User: The target is an addiction module antidote protein from Pseudomonadota: MAEKLLDLDLADLLTSKAGIKVFLADAFETGDAKHIATALGVVARSKGMSKIATATGLNREQLYKSLSGTGNPTLETTLAVMKALDLSLAPAKLKKAA

The starting design is a 77-residue minibinder: SEYIRRFLRLVARAIPRAIARIEALEAELREAEAEGDSPDVRERVEQLRHQIEFTEFVLRFLRQMRRELRAELARAQ

Structure prediction before any mutation:
């Protein structure tokens, strides 16, 4: 219920590659696997989960489950979804505490 | 600048919705915590805490976007 309202409100903001990149970069910076999975799920739903499943070759229902707040996607799933969004993963130095 | 104003309206609408969602989730969390300490209640509490934390992350993102869009609009005028 609450997740659907945020997905709807974010859909137009996440139509651009630049908006998607900034949103996901912010999520990855948290270092929290549940946040990252949830953020990937928001973006995937915004683009259409069926389209992401087709582009990745992955099962649509497993994508919904892994990319939820209770999911823990494998590294393979994460990389496949990122590649479908025309993004890759690279290490970055951790930011120092303020 | 019509593009910037459109995005600003979307962000400005989303911010109070995110705040209201946080408030609703916090109320649900208080109710769940009052129900006891069963494994089912503990799982629901964990899910609600994650949803609150994620919605707070989304709210910070929206506020940052609003600040950037307002600055961009000011430069375009």
């Amino acid at each position: 219920m609450a997740e659907k309202l945020l997905d709807l409100d974010l859909a137009d903001l996440l139509t651009s590659k630049a908006g998607i990149k900034v949103f996901l970069a912010d999520a990855f910076e948290t270092g929290d696997a549940k946040h990252i999975a949830t953020a990937l799920g928001v973006v995937a739903r915004s683009k259409g989960m069926s389209k992401i499943a087709t582009a990745t070759g992955l099962n649509r229902e497993q994508l919904y489950k892994s990319l939820s707040g209770t999911g823990n996607p494998t590294l393979e799933t994460t990389l496949a979804v990122m590649k479908a969004l025309d993004l890759s993963l690279a290490p970055a130095k951790l930011k120092k505490a303020a | 600048s019509e593009y910037i104003r459109r995005f600003l309206r979307l962000v400005a609408r989303a911010i109070p919705r995110a705040i209201a969602r946080i408030e609703a989730l916090e109320a649900e969390l208080r109710e769940a915590e009052a129900e006891g300490d069963s494994p089912d209640v503990r799982e629901r509490v964990e899910q609600l805490r994650h949803q609150i934390e994620f919605t707070e992350f989304v709210l910070r993102f929206l506020r940052q976007m609003r600040r950037e869009l307002r600055a961009e609009l000011a430069r375009a005028q």

How does it sit?

Model: Its first helix lies along target Asp9, Asp12 and Leu13, while its second covers target Phe23 and the stretch from Lys34 to Val42. All structures and binding effects here are computed, with no experimental test.

User: What does the binder swap F54L do? Phe54 rests against target His35, Thr38, Ala39 and Val42.

Model: The design ranks far lower, so the start remains the incumbent. No reliable pose emerges, but leucine may be too small for that patch.

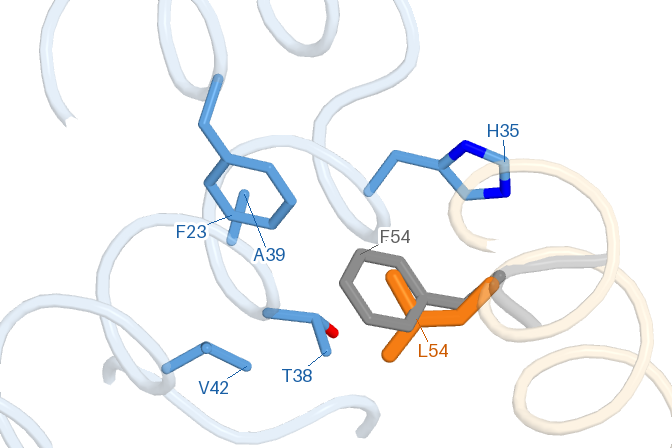
F54L on the earlier pose, with the old side chain gray, the new orange, and target residues including His35 and Val42 blue. Throughout, dashed lines are the polar contacts of just the one model drawn; some don't hold up in repeat predictions, and the text doesn't count them.

User: And F7W+E46Q+F54Q? Besides replacing Phe54, it changes Phe7, which grazes target Asp12 and Leu13, and Glu46, salt-bridged to target Lys34.

Model: It underperforms badly in silico. Its placement is uncertain; a polar residue at 54 may be costly, though the swaps cannot be separated.

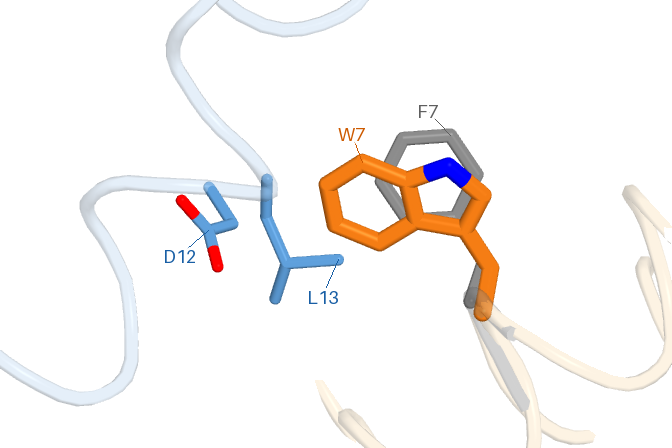
F7W on the earlier pose, beside target Asp12 and Leu13.

User: What about V58F+M65L? Val58 contacts target Leu10, and Met65 brushes target Leu13.

Model: The pair is predicted to diminish binding. Phenylalanine might crowd the interface, but there is no dependable pose to confirm that.

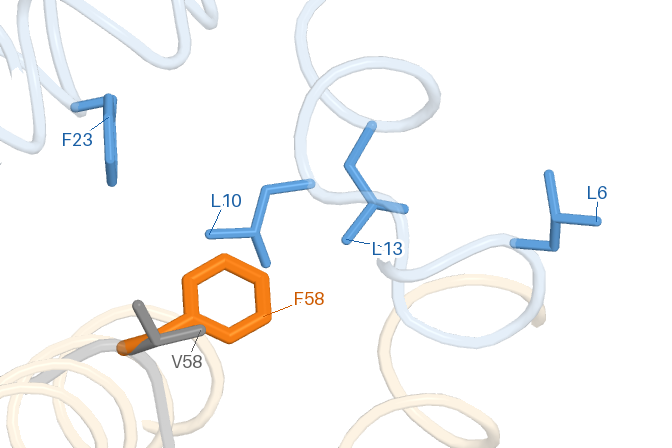
V58F among target Leu6, Leu10, Leu13 and Phe23.

User: And L10K+H50F? Binder Leu10 meets target Asp12; His50 touches target Lys34, His35 and Gly69 and hydrogen-bonds to Thr38.

Model: This design ranks higher and becomes the incumbent. Lys10 only grazes Asp12, while Phe50 loses the hydrogen bond, keeps the other partners and adds target Met1. A nonpolar ring may pack better there, though neither swap is isolated.

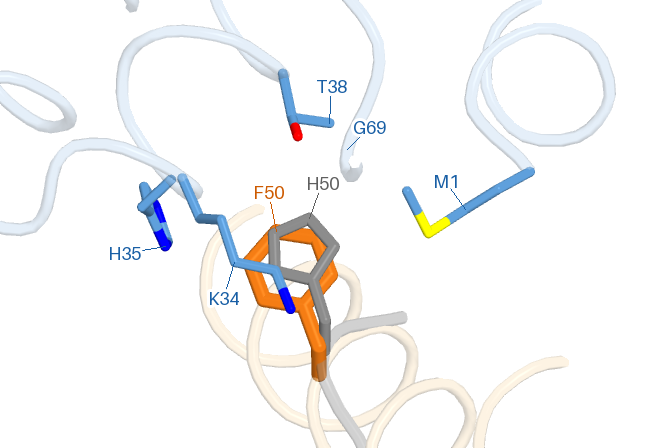
H50F with target Met1, Lys34, His35, Thr38 and Gly69.

User: How about F54N+F61M? Phe54 now also reaches target Leu5, and Phe61 lies against target Val22 and Phe23.

Model: It is predicted to be very harmful. The binder has no trustworthy placement, plausibly because two large hydrophobic rings disappear together.

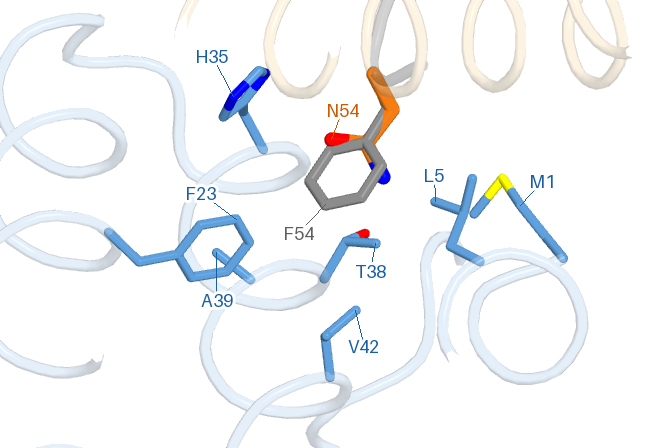
F54N on the earlier pose, near target His35, Thr38, Ala39 and Val42.

User: And F57L? Phe57 contacts target Phe23, Asp26, Ala27 and His35.

Model: The ranking hardly moves, and the incumbent stays. Leucine keeps all those partners except His35, so the ring seems dispensable.

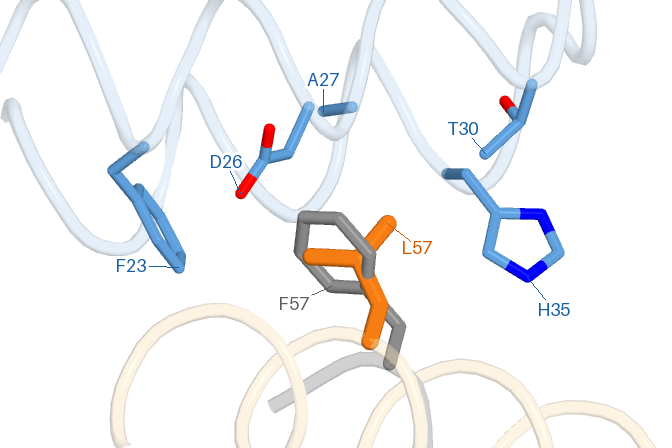
F57L beside target Phe23, Asp26, Ala27 and His35.

User: What of F7M+E53S+Q64K? Phe7 leans on target Leu13, Glu53 skims target His35, and Gln64 has no lasting partner.

Model: Together they are predicted to boost binding, and all three carry forward. Met7 retains Leu13, Ser53 hydrogen-bonds to His35, and Lys64 forms a salt bridge with target Asp26. Binder Arg13 also pairs with target Asp12. Better polar matching is a likely reason, without credit to any single swap.

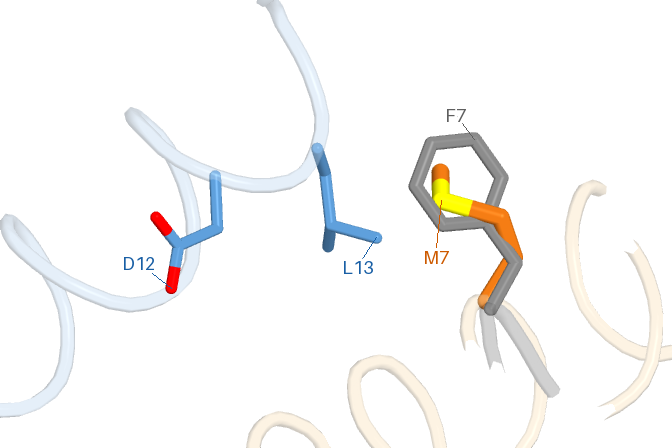
F7M near target Asp12 and Leu13.

User: And the reversion K10L? Lys10 now rests on target Asp12 and Leu13.

Model: It is predicted to be harmless, with no real gain, so Lys10 stays. Leucine touches the same pair, suggesting the charge matters little.

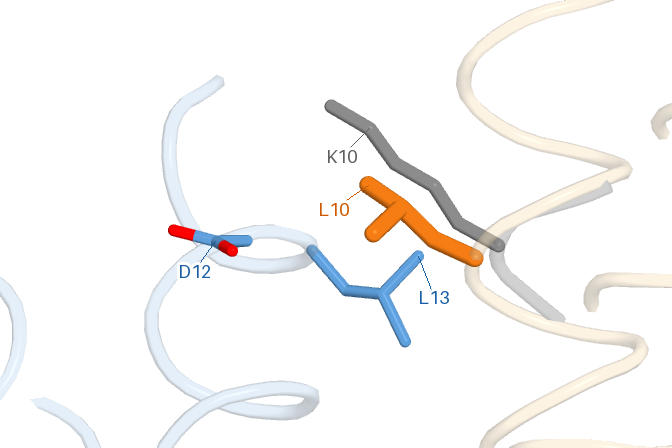
K10L beside target Asp12 and Leu13.

User: What about P16R? Pro16, in the first helix, makes no consistent target contact.

Model: It outperforms the incumbent in silico and replaces it. Arg16 has no stable partner either, so contacts do not explain this. Proline lacks the backbone hydrogen that helices use for bonding, and removing it may steady the helix.

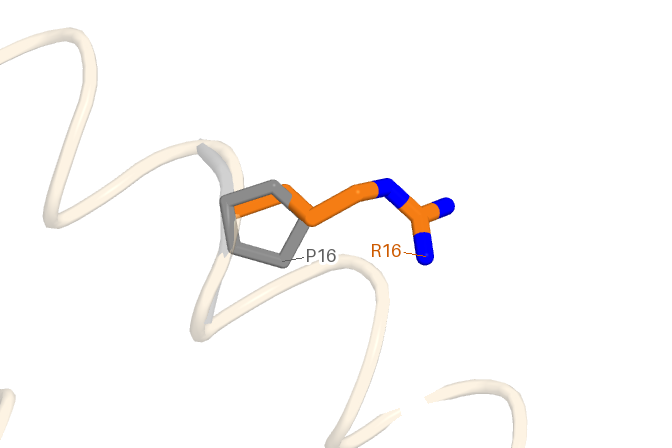
P16R, with no target residue close enough to draw.

User: And F50W? Phe50 sits against target Lys34, His35 and Gly69.

Model: That ranks lower. Tryptophan trades His35 for target Thr38, perhaps because its larger ring cannot sit the same way.

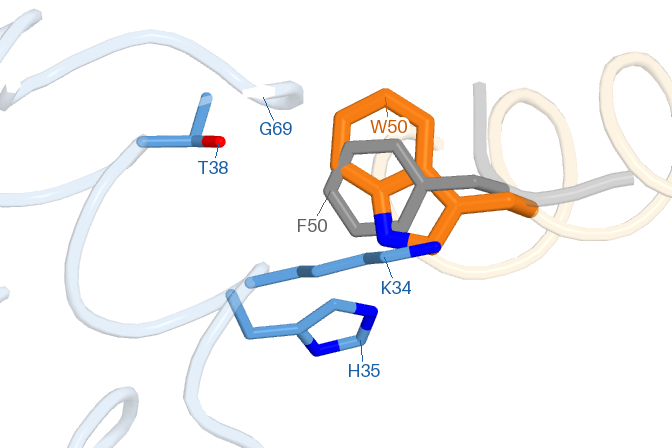
F50W with target Lys34, His35, Thr38 and Gly69.

User: How does K10L fare on this incumbent, where Lys10 touches only target Asp12?

Model: It ranks about level and is not kept. Leucine contacts target Leu13 instead, apparently an even exchange.

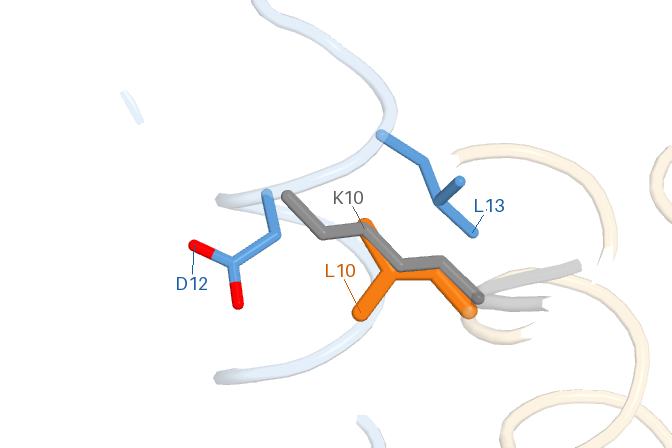
K10L near target Asp12 and Leu13.

User: And K10L+M65R, also replacing Met65, which lies on target Leu13?

Model: This pair underperforms in silico. Binder Leu10 reaches target Asp9, Asp12 and Leu13, but Arg65 finds no lasting partner, and Phe61 loses target Leu14 and Val22. Since K10L alone is neutral, the likely cause is putting a charge at hydrophobic position 65.

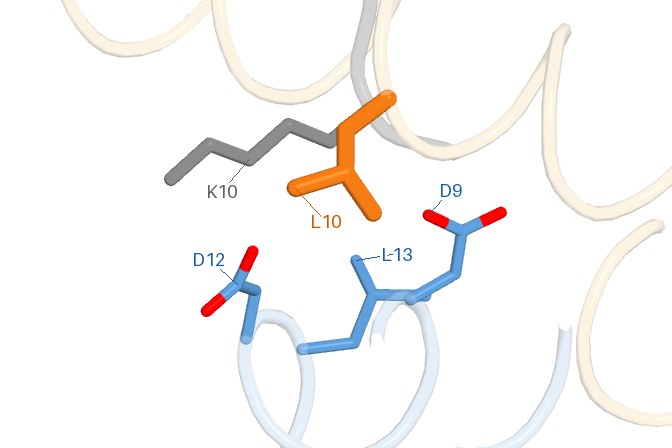
K10L with target Asp9, Asp12 and Leu13.

User: What about Q47M+F50R+V58F? On the target, Gln47 grazes Thr70, Phe50 covers Lys34, His35 and Gly69, and Val58 meets Leu10.

Model: Predicted binding diminishes sharply. Met47 makes no steady contact, and Arg50 only brushes Lys34, whose like charge may repel it. Phe58 reaches target Leu6, Leu10 and Phe23, but Phe54 loses target Val42, possibly through crowding. The blame cannot be divided.

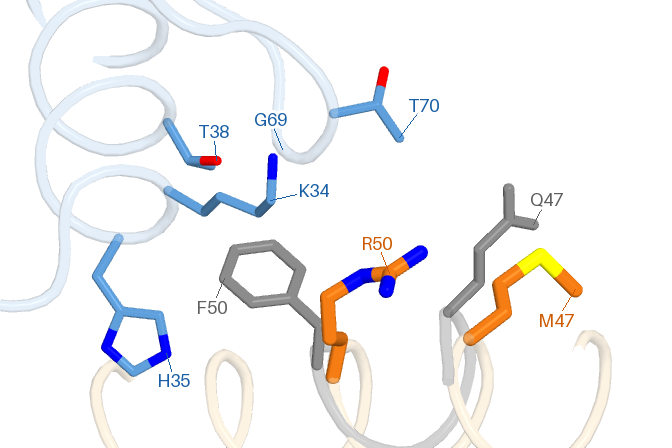
F50R and Q47M near target Lys34, His35, Gly69 and Thr70.

User: And R13L+F61I+L62Y? Arg13 salt-bridges target Asp9 and Asp12, Phe61 contacts target Leu14, Val22 and Phe23, and Leu62 skims target Leu10 and Leu13.

Model: The design ranks much lower. Both bridges vanish, and Ile61 touches just target Phe23 and Asp26. Tyr62 settles against the two target leucines, which probably cannot offset those combined losses.

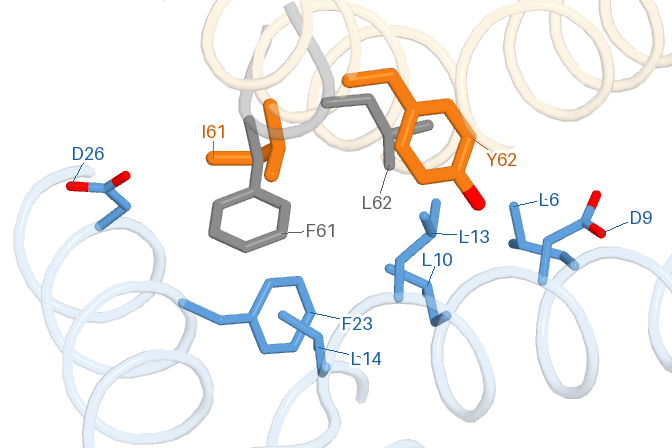
F61I and L62Y among target Leu10, Leu13, Leu14, Phe23 and Asp26.

User: What does A18F do? Ala18 touches target Leu6.

Model: Predicted binding is essentially unchanged, so Ala18 stays. The ring keeps Leu6 and adds target Leu10; the contacts do not explain why this brings no gain.

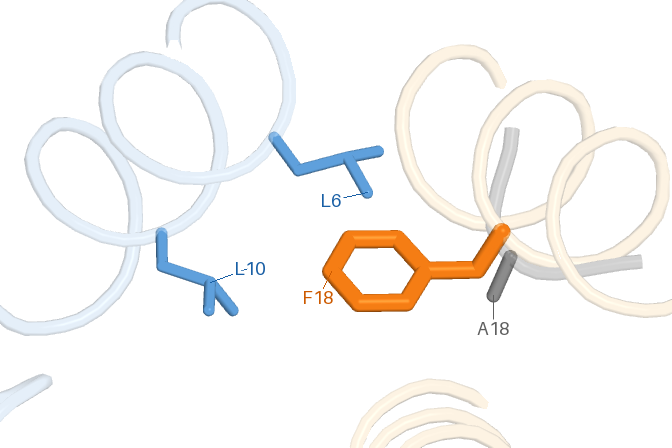
A18F beside target Leu6 and Leu10.

User: And R13K, at the arginine bridging target Asp9 and Asp12?

Model: It performs about the same in silico and is not adopted. Lysine merely grazes Asp9, so those bridges appear nonessential, at least while a positive charge remains.

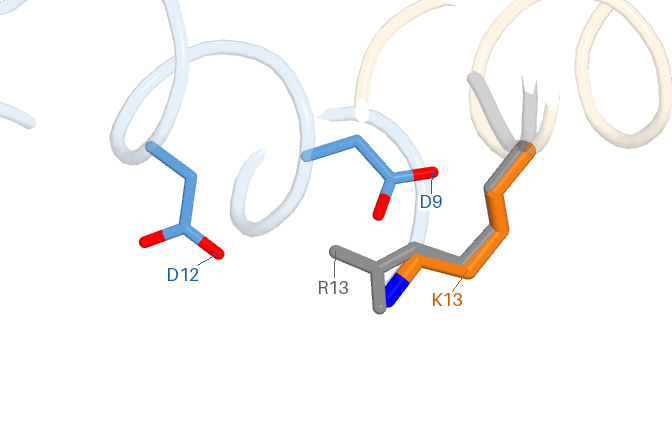
R13K near target Asp9 and Asp12.

User: How about F57L on this incumbent? Phe57 contacts target Phe23, Asp26, Ala27 and Thr30.

Model: Here it is predicted to be helpful and is kept. Leu57 retains only Ala27, while binder Val58 gains target Phe23. The smaller residue may let its neighbor settle closer. Because the same swap is neutral earlier, the benefit seems to depend on the surrounding sequence.

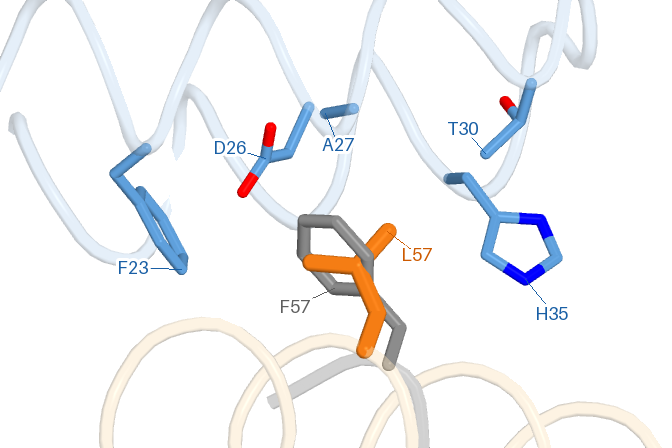
F57L with target Phe23, Asp26, Ala27 and Thr30.

User: Which design is best overall?

Model: The one carrying F7M+L10K+P16R+H50F+E53S+F57L+Q64K, which ranks far higher than the start and has a confidently modeled interface: SEYIRRMLRKVARAIRRAIARIEALEAELREAEAEGDSPDVRERVEQLRFQISFTELVLRFLRKMRRELRAELARAQ

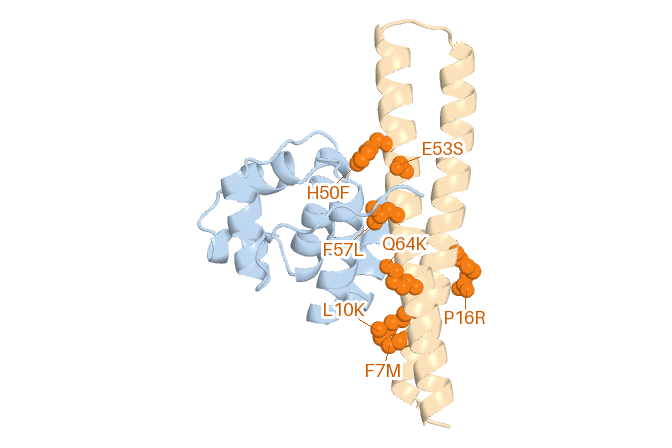
The final complex, with the target pale blue, the binder pale orange and changed side chains as orange spheres.

User: What does this target want from a binder?

Model: The predictions favor a hydrophobic face on the second helix: Phe54 against target His35, Thr38, Ala39 and Val42, Phe50 by target Lys34 and Gly69, and Phe61 over target Leu14, Val22 and Phe23. Single swaps support the first two, whereas Phe61 changes only in combinations. Smaller Leu57 and Val58 fit between these rings, and Met7 and Met65 cover target Leu13.

Around that core they favor positive side chains facing acidic ones, with Arg13 and Arg17 at target Asp9 and Lys64 at target Asp26, plus Ser53 hydrogen-bonding to target His35. Binder positions 10 and 18 tolerate the alternatives tried.

They disfavor proline at 16, tryptophan at 50 and especially shrinking Phe54. Arginine at 65 probably hurts too, while arginine at 50 and phenylalanine at 58 are suspect only from combined swaps.